# Fitting an antibody Fv to a charged strand surface

The site on this polymer-forming cytoskeletal protein from unclassified Acidobacteriota posed a problem of mixed chemistry. Its strands carried glutamates and arginines close together, with small alanine patches among them. A binder had to pair with charges of both signs while covering the nonpolar surface in between.

Target sequence: MLFRKRTQNPEGPPASVPLPDEDAVVLPPGSGRTVIGTHTRIRGTLTGEGSIVVRGAVEGGIAIGGGLTVTASGTVQAEVEAESVALAGEARGSLRATSRVILSPSGLFEGEMATPILEVHPGSVLKGRTRVAGVPAVRGRGLSH

Starting antibody Fv: VH: QVQLQESGPGLVKPSETLSLTCTVSGFSIKNADLHWVRQAPGKGLEWLGVIMIGIGTDYNTPFTSRLTISVDTSKNQFSLKLSSVTAADTAVYYCARSRLQALDHWGQGTLVTVSS VL: EIVLTQSPDFQSVTPKEKVTITCRASQSISSSLHWYQQKPDQSPKLLIKHASTLESGIPSRFSGSGSGTDFTLTINSLEAEDAATYYCQQSSRFLATFGQGTKLEIK

Predicted starting complex, target first:
């Protein structure tokens, strides 16, 4: 796979050189699944309707219609939008899931998260702000416990 | 083909409730964060609020007591209600969708005038 | 509350020149800063997302830079169709704030 893009970002020096430059990588259409191998590093934005499994490294953005799985060897430093996220490795940045996020015991997340459902397993690390599903506040009348 | 279209009355009397509907197509409303933004004549853009499907709403601070954003997923629509309007609420009202928190698609806008 | 301040408010520019517009945030927003173009009587259009990523279909003469509090939109060879008002928008914590806008006119 040829990654032919260059990102113009003010972020500090990239940790992984010489990855191919790519502004965006469009994933296969439909229900396809893309695997980023253990020794692969991607800087840029991954987009598509399918799912991604990250065993290597991704920096930049992930905007997918399916699920993101970050395995124990995987690292993500990105703004993420996905239907679901399963995190057994490390992720930093922002994470918007439209369905659910699961933090496995080895998982670490730091940053801003918004998801309807969050499952946190013992041993995981969660740092930063998290927004989860809630009922809009009703003025306190009628909510005696 | 992502599309958003605002609809509603163009004229609202002071003290009444401004009510608008945005009809969306070309994407699943269940997978989106949906915004209202307005622009008074000759002025800049003013963010009103967002509905994050499955989570809830957030409103810009000045509007927290007057603004309600709601969604009807079966109709692929979301709505704005702004109560107790004054002439200061006269503006073009836009609905918009965000992806990765950037507003990548906007409706054409609808002018709402608050006048007796 | 995060306030975005753009500079300049207004600029009259010559075609083919380089134009720079700045946006300063009152506190750090990392790279959660987006740029929009609005032509008269039209809806805003996304140009740049996340400080530096060009939106699909936007001409390469547009570029963005910055992180933290100081951000810049650059038009490297201005064309007549670029006469518009430009807005920055932050999205930290999944909220939104717009800058006051910068109007570009062609001389």

All structures and outcomes here were computed rather than measured, and real binding may differ. Binder residues are marked HC (heavy chain) or LC (light chain), and unmarked residues belong to the target. Numbering runs sequentially along each chain. Each round modified the running best, which at first was the starting design.

## 1. HC Q101T

With HC Q101T in CDR-H3, the modelled interface deteriorated sharply. The glutamine had formed a hydrogen bond with S94, whereas the variant could not be placed reliably on the target. Threonine is also polar, but it is shorter and branches near the backbone, so it may have lacked the reach. The replacement was dropped.

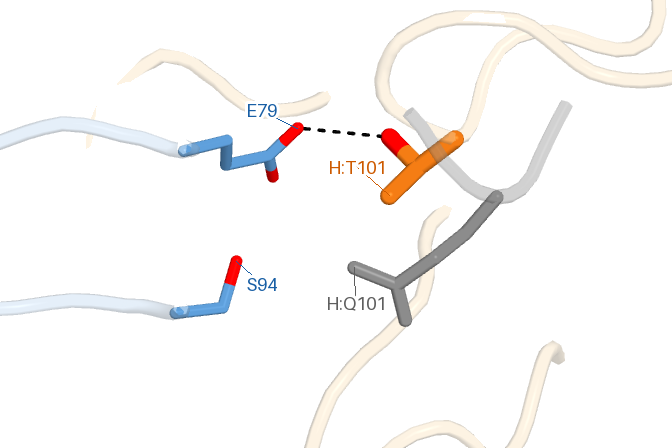
HC Q101T near target E79 and S94, with the old side chain in gray, the new one in orange and target residues in blue. Here and below, any dashes link polar atoms that lie close in one sampled model; the text goes by what most predictions agree on, which may be fewer bonds.

## 2. LC S32T and LC T53E

Pairing LC S32T in CDR-L1 with LC T53E in CDR-L2 made the modelled interface deteriorate greatly, and neither was kept. LC S32 had been hydrogen-bonded to E79, while LC T53 had no consistent partner. No dependable binding geometry emerged. Crowding by the extra methyl group or repulsion from the target's acidic residues could have been responsible.

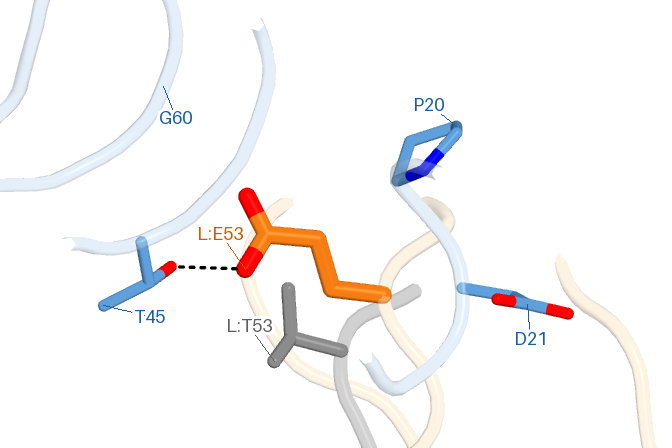
LC T53E with target P20, D21, T45 and G60.

## 3. HC D58E and LC S52Q

HC D58E in CDR-H2 and LC S52Q in CDR-L2 brought a large deterioration and were discarded. HC D58 had made a salt bridge with R131, and LC S52 had no regular contact. The variant's placement was uncertain. Glutamate preserves the charge, so the bridge may have been sensitive to length, although the LC replacement could also have done the damage.

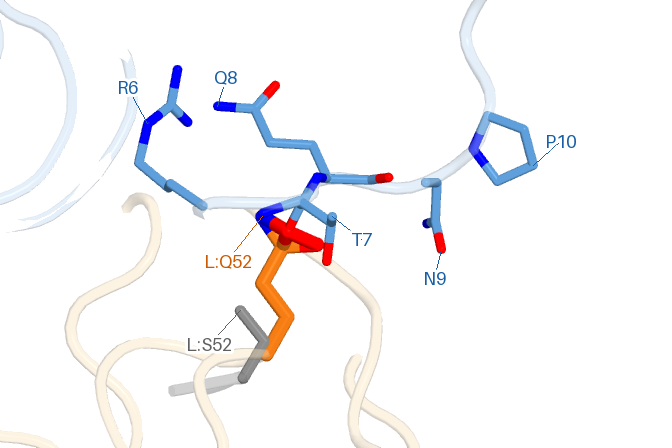
LC S52Q with the target stretch from R6 to P10.

## 4. HC L100V and LC A51V

The modelled interface deteriorated with HC L100V in CDR-H3 and LC A51V in CDR-L2, leaving the running best unchanged. HC L100 had rested against A63, E79, V80 and E81, with a backbone hydrogen bond to E81, while LC A51 had no lasting contact. The variant found no convincing position. The shorter valine perhaps covered less of leucine's patch, but its effect was not isolated.

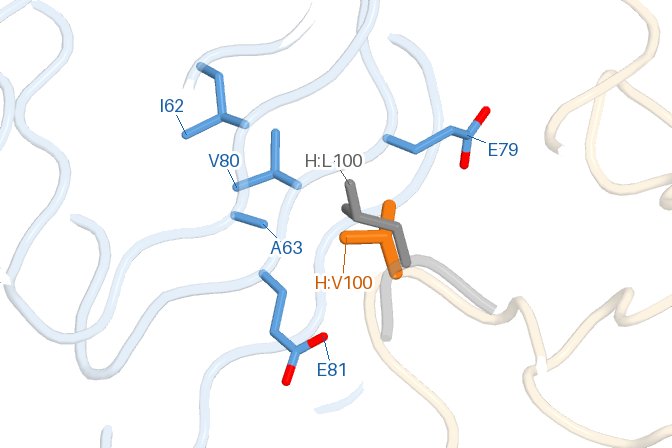
HC L100V with target I62, A63, E79, V80 and E81.

## 5. LC R93N

LC R93N in CDR-L3 improved the modelled interface and entered the running best. The arginine had lain against E112 and R129, bringing its positive charge close to that of R129. In a shifted pose, the asparagine still touched R129 and made a backbone hydrogen bond with E112. Neighbouring LC S92 also gained hydrogen bonds to E112 and R129. Relief of the repulsion probably let the loop settle against the strands.

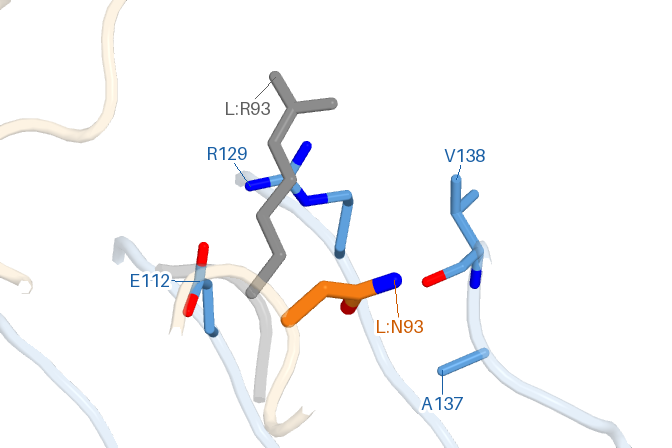
LC R93N with target E112 and R129.

## 6. LC N93V and LC F94M

After the adjacent CDR-L3 replacements LC N93V and LC F94M, the modelled interface deteriorated severely, and both were dropped. LC N93 had engaged E112 and R129, while the LC F94 ring had covered R96, E112, M113 and A114. No reliable complex was predicted. Losing either the small polar side chain or the flat, rigid ring could have unsettled the loop.

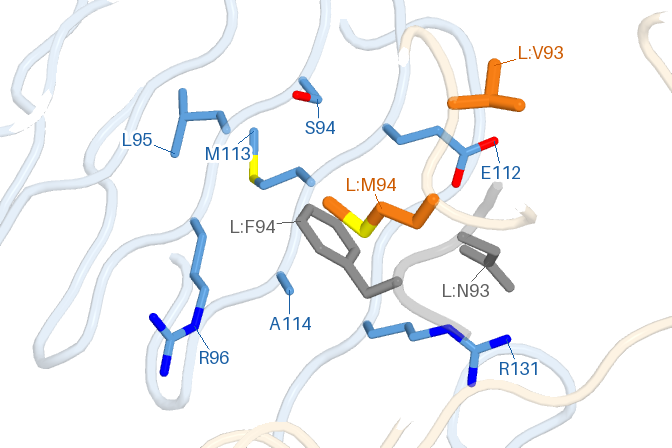
LC N93V and LC F94M with target R96, E112, M113, A114 and R131.

## 7. HC N31R and HC I55L

HC N31R in CDR-H1 came with HC I55L in CDR-H2, and the modelled interface improved. Both were carried forward. HC N31 had only grazed T98, whereas the arginine reached E49 for a salt bridge and leaned on G65. The pose shifted, and HC L55 retained the isoleucine's contacts with A114 and T115 while exchanging R96 and P116 for V132 and A133. The new charge pair and the different nonpolar fit were both plausible contributors.

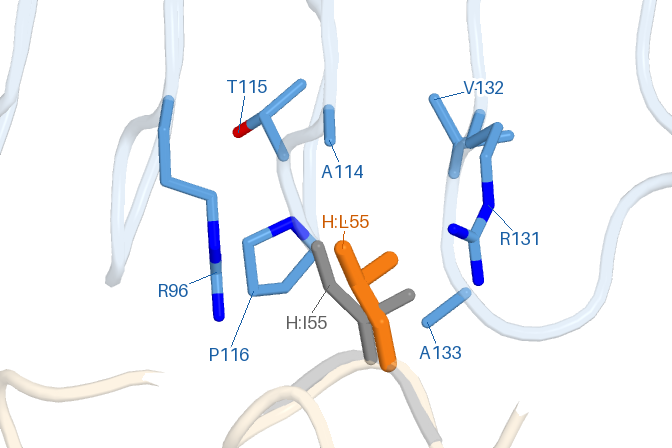
HC I55L with target R96, A114, T115, P116, V132 and A133.

## 8. HC L100N and HC Q101K

A steep deterioration followed HC L100N and HC Q101K in CDR-H3, so the running best stood. The leucine had spanned A63 and E79 through E81, and the glutamine had been hydrogen-bonded to S94. The variant had no trustworthy pose. Reduced nonpolar coverage, or the cost of partly burying a lysine's charge, might explain the result.

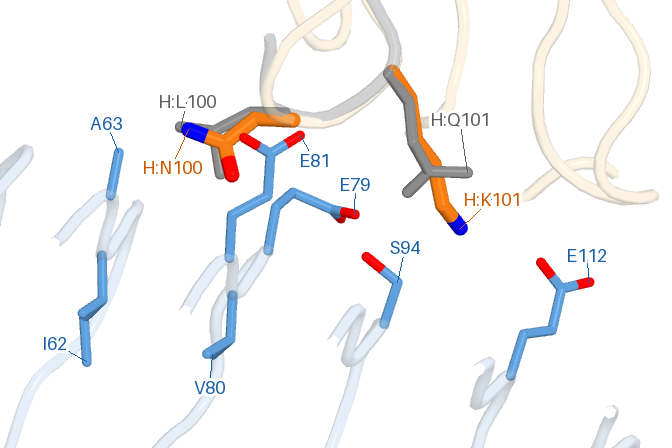
HC L100N and HC Q101K, laid onto the earlier design's pose, with target A63, E79, V80, E81 and S94.

## 9. HC I53P

The modelled interface improved with HC I53P in CDR-H2, which was retained. Proline preserved the backbone hydrogen bond that isoleucine had made with R96, and elsewhere HC R99 gained contact with A63. The local contacts did not explain the gain. Proline restricts backbone motion, so it may have steadied a loop shape already suited to R96.

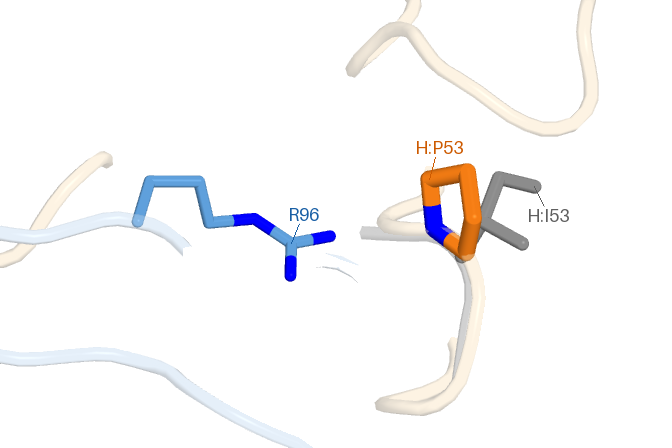
HC I53P with target R96.

## 10. LC F94K

On its own, LC F94K in CDR-L3 caused a large deterioration and was set aside. The phenylalanine had lain across R96, E112, M113 and A114, but the lysine variant could not be positioned with confidence. Although lysine could in principle pair with E112, it offers less surface for packing and would bring positive charge near R96. This patch appeared to favor a broad, uncharged ring.

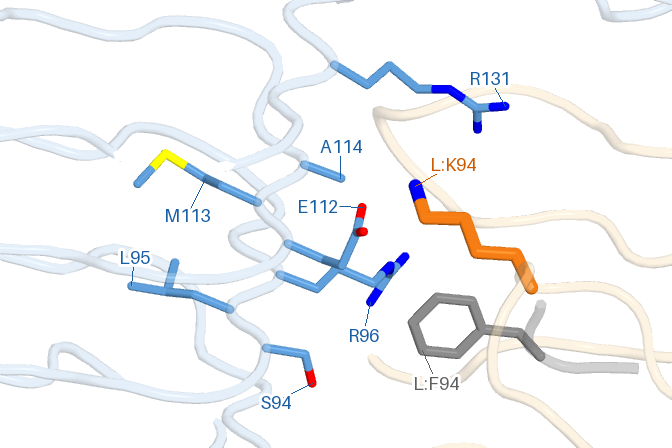
LC F94K with target S94, R96, E112, M113 and A114.

## 11. HC R31K and HC L100Y

With HC R31K in CDR-H1 and HC L100Y in CDR-H3, the modelled interface deteriorated markedly. Neither was kept. The lysine made a salt bridge with E83 in place of arginine's bridge with E49. The tyrosine held on to A63 and the backbone hydrogen bond with E81, but lay against T45 and I62 instead of the strand from E79 to E81. The new partners evidently did not make up for the old, though which exchange cost more was unclear.

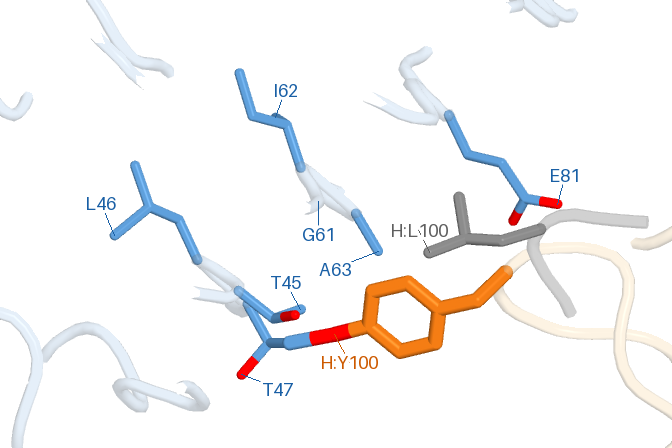
HC L100Y with target T45, I62, A63 and E81.

## 12. HC D58R and HC L100I

HC D58R in CDR-H2 and HC L100I in CDR-H3 led to a severe deterioration and were rejected. The aspartate had paired with R131, and the leucine had covered the patch around A63 and V80. No credible arrangement was obtained for the variant. Arginine facing R131 would turn attraction into repulsion, and isoleucine's different branching may have added a packing cost.

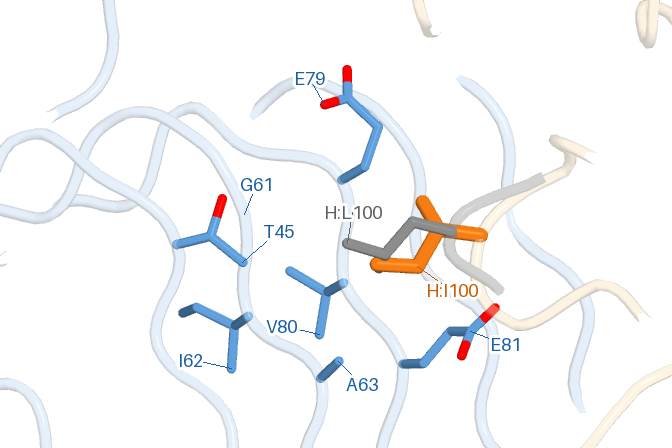
HC L100I, laid onto the earlier design's pose, with target A63, E79, V80 and E81.

## 13. HC L55R and LC F94N

The modelled interface deteriorated greatly under HC L55R in CDR-H2 and LC F94N in CDR-L3, and the running best stayed as it was. HC L55 had contacted A114, T115, V132 and A133, while LC F94 had covered the adjoining surface, including A114. The variant's position remained unresolved. Putting polar side chains at both places probably deprived this region of nonpolar cover.

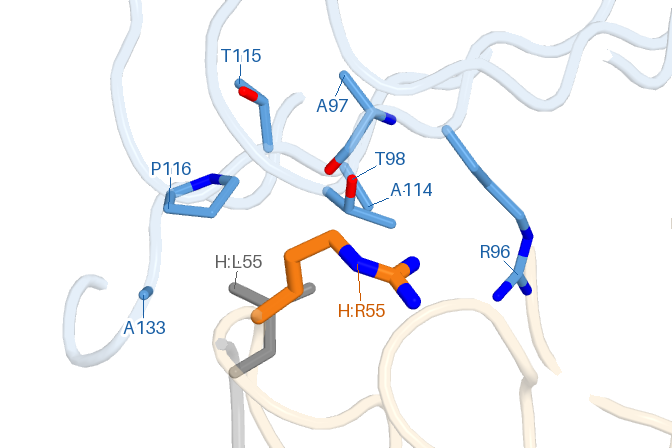
HC L55R with target R96, A114, T115, P116 and A133.

## 14. HC D33S and HC L55I

Combining HC D33S in CDR-H1 with HC L55I in CDR-H2 produced a sharp deterioration, and both were dropped. Serine reduced the salt bridge with R96 to a hydrogen bond. Isoleucine touched P116 and R131 instead of V132 and A133.

Elsewhere, the backbone hydrogen bond with R96 passed from HC P53 to HC A32, HC R99 left A63, and LC S92 lost its bond to E112. New contacts of HC R31 with T98 and HC M52 with A114 did not compensate. Weaker charge pairing and altered packing were both possible causes.

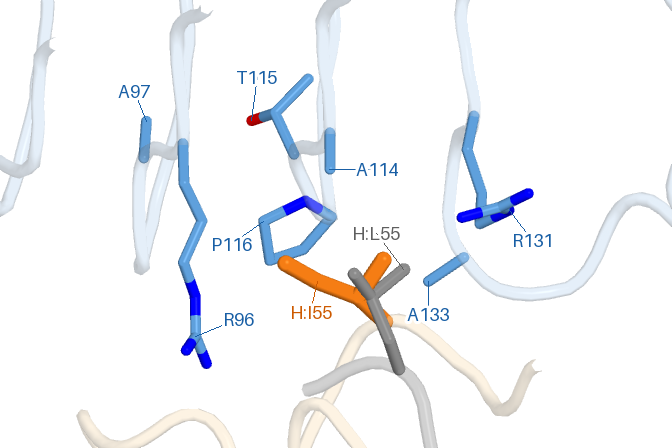
HC L55I with target A114, T115, P116, R131 and A133.

## 15. HC L100N and LC H50L

This round joined HC L100N in CDR-H3 to LC H50L in CDR-L2, and the modelled interface deteriorated heavily. Neither was retained. In a shifted pose, the asparagine hydrogen-bonded to S94 and the V80 backbone instead of covering leucine's patch, and HC R99 lost contact with A63. LC L50 touched E79, as the histidine had. The new polar bonds seemed a poor substitute for nonpolar packing, although losing histidine beside a glutamate may also have mattered.

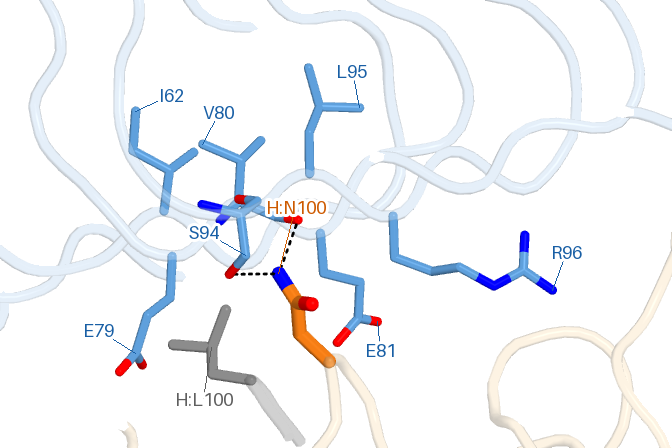
HC L100N with target E79, V80, E81 and S94.

## 16. LC N93Y

LC N93Y in CDR-L3 made the modelled interface deteriorate, so the asparagine stayed. In the running best, LC N93 had backbone hydrogen bonds with E112 and R131 and lay against R129 and R131. Tyrosine engaged E112 and R129 but lost R131. LC S92 also lost its bond to E112, and HC R99 its contact with A63. Being uncharged was apparently not enough here, and the bulky ring may have disturbed the loop's seating.

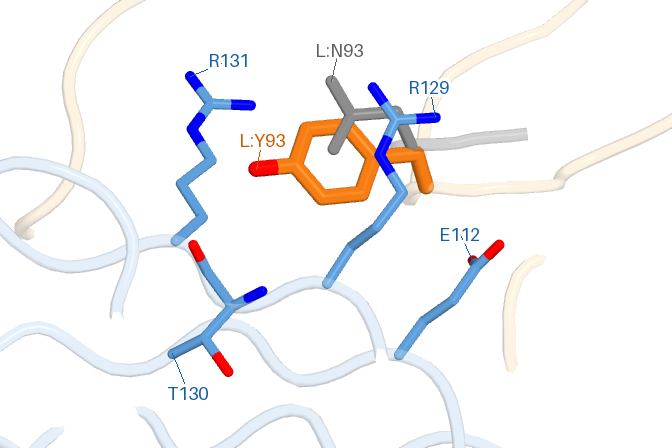
LC N93Y with target E112, R129, T130 and R131.

## 17. HC S98N and LC S32K

With HC S98N in CDR-H3 and LC S32K in CDR-L1, the modelled interface improved, and both joined the running best. HC N98 only brushed E81, as the serine had. LC S32 no longer had a consistent partner, whereas the longer lysine lay against E112 and formed a salt bridge with it. That bridge offered a plausible explanation, but neither replacement was tested alone.

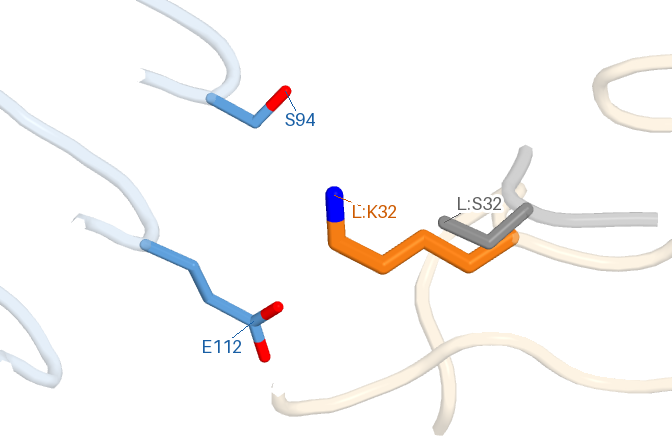
LC S32K with target S94 and E112.

## What the predictions favored

The design from round 17 was the overall best, with a confidently modelled interface greatly improved over the start. It carried HC N31R, HC I53P, HC I55L, HC S98N, LC S32K and LC R93N.

Final sequences: VH: QVQLQESGPGLVKPSETLSLTCTVSGFSIKRADLHWVRQAPGKGLEWLGVIMPGLGTDYNTPFTSRLTISVDTSKNQFSLKLSSVTAADTAVYYCARNRLQALDHWGQGTLVTVSS VL: EIVLTQSPDFQSVTPKEKVTITCRASQSISSKLHWYQQKPDQSPKLLIKHASTLESGIPSRFSGSGSGTDFTLTINSLEAEDAATYYCQQSSNFLATFGQGTKLEIK

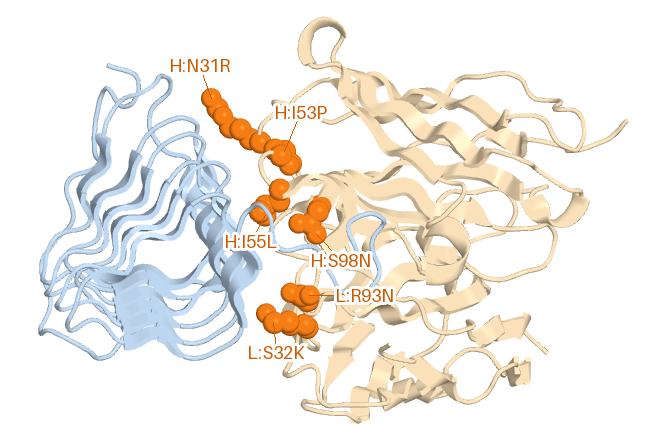
The whole final complex, with the target in pale blue, the binder in pale orange and side chains that differ from the start as orange spheres.

The predictions favored nonpolar side chains over the alanine patches: HC L100 across A63 and V80, LC F94 across M113 and A114, and HC L55 between A114 and V132. Every variant that replaced one of these fared worse, although only LC F94 was changed alone.

Around them, the favored design met charge with opposite charge. Acidic HC D33 and HC D58 paired with R96 and R131. Basic HC R31, HC R99, LC K32 and framework LC K49 paired with E49, E81, E112 and E22, respectively, though no bridge was tested in isolation. Single replacements supported a long, neutral polar side chain at HC 101 to reach S94, a compact polar one at LC 93 beside R129, and proline at HC 53 beside R96.

The predictions argued against positive charge close to the target's arginines, polar substitutes for the nonpolar anchors, and a bulky ring at LC 93. Even conservative replacements appeared in losing pairs, suggesting that a binder for this surface should match side-chain length and branching as well as charge.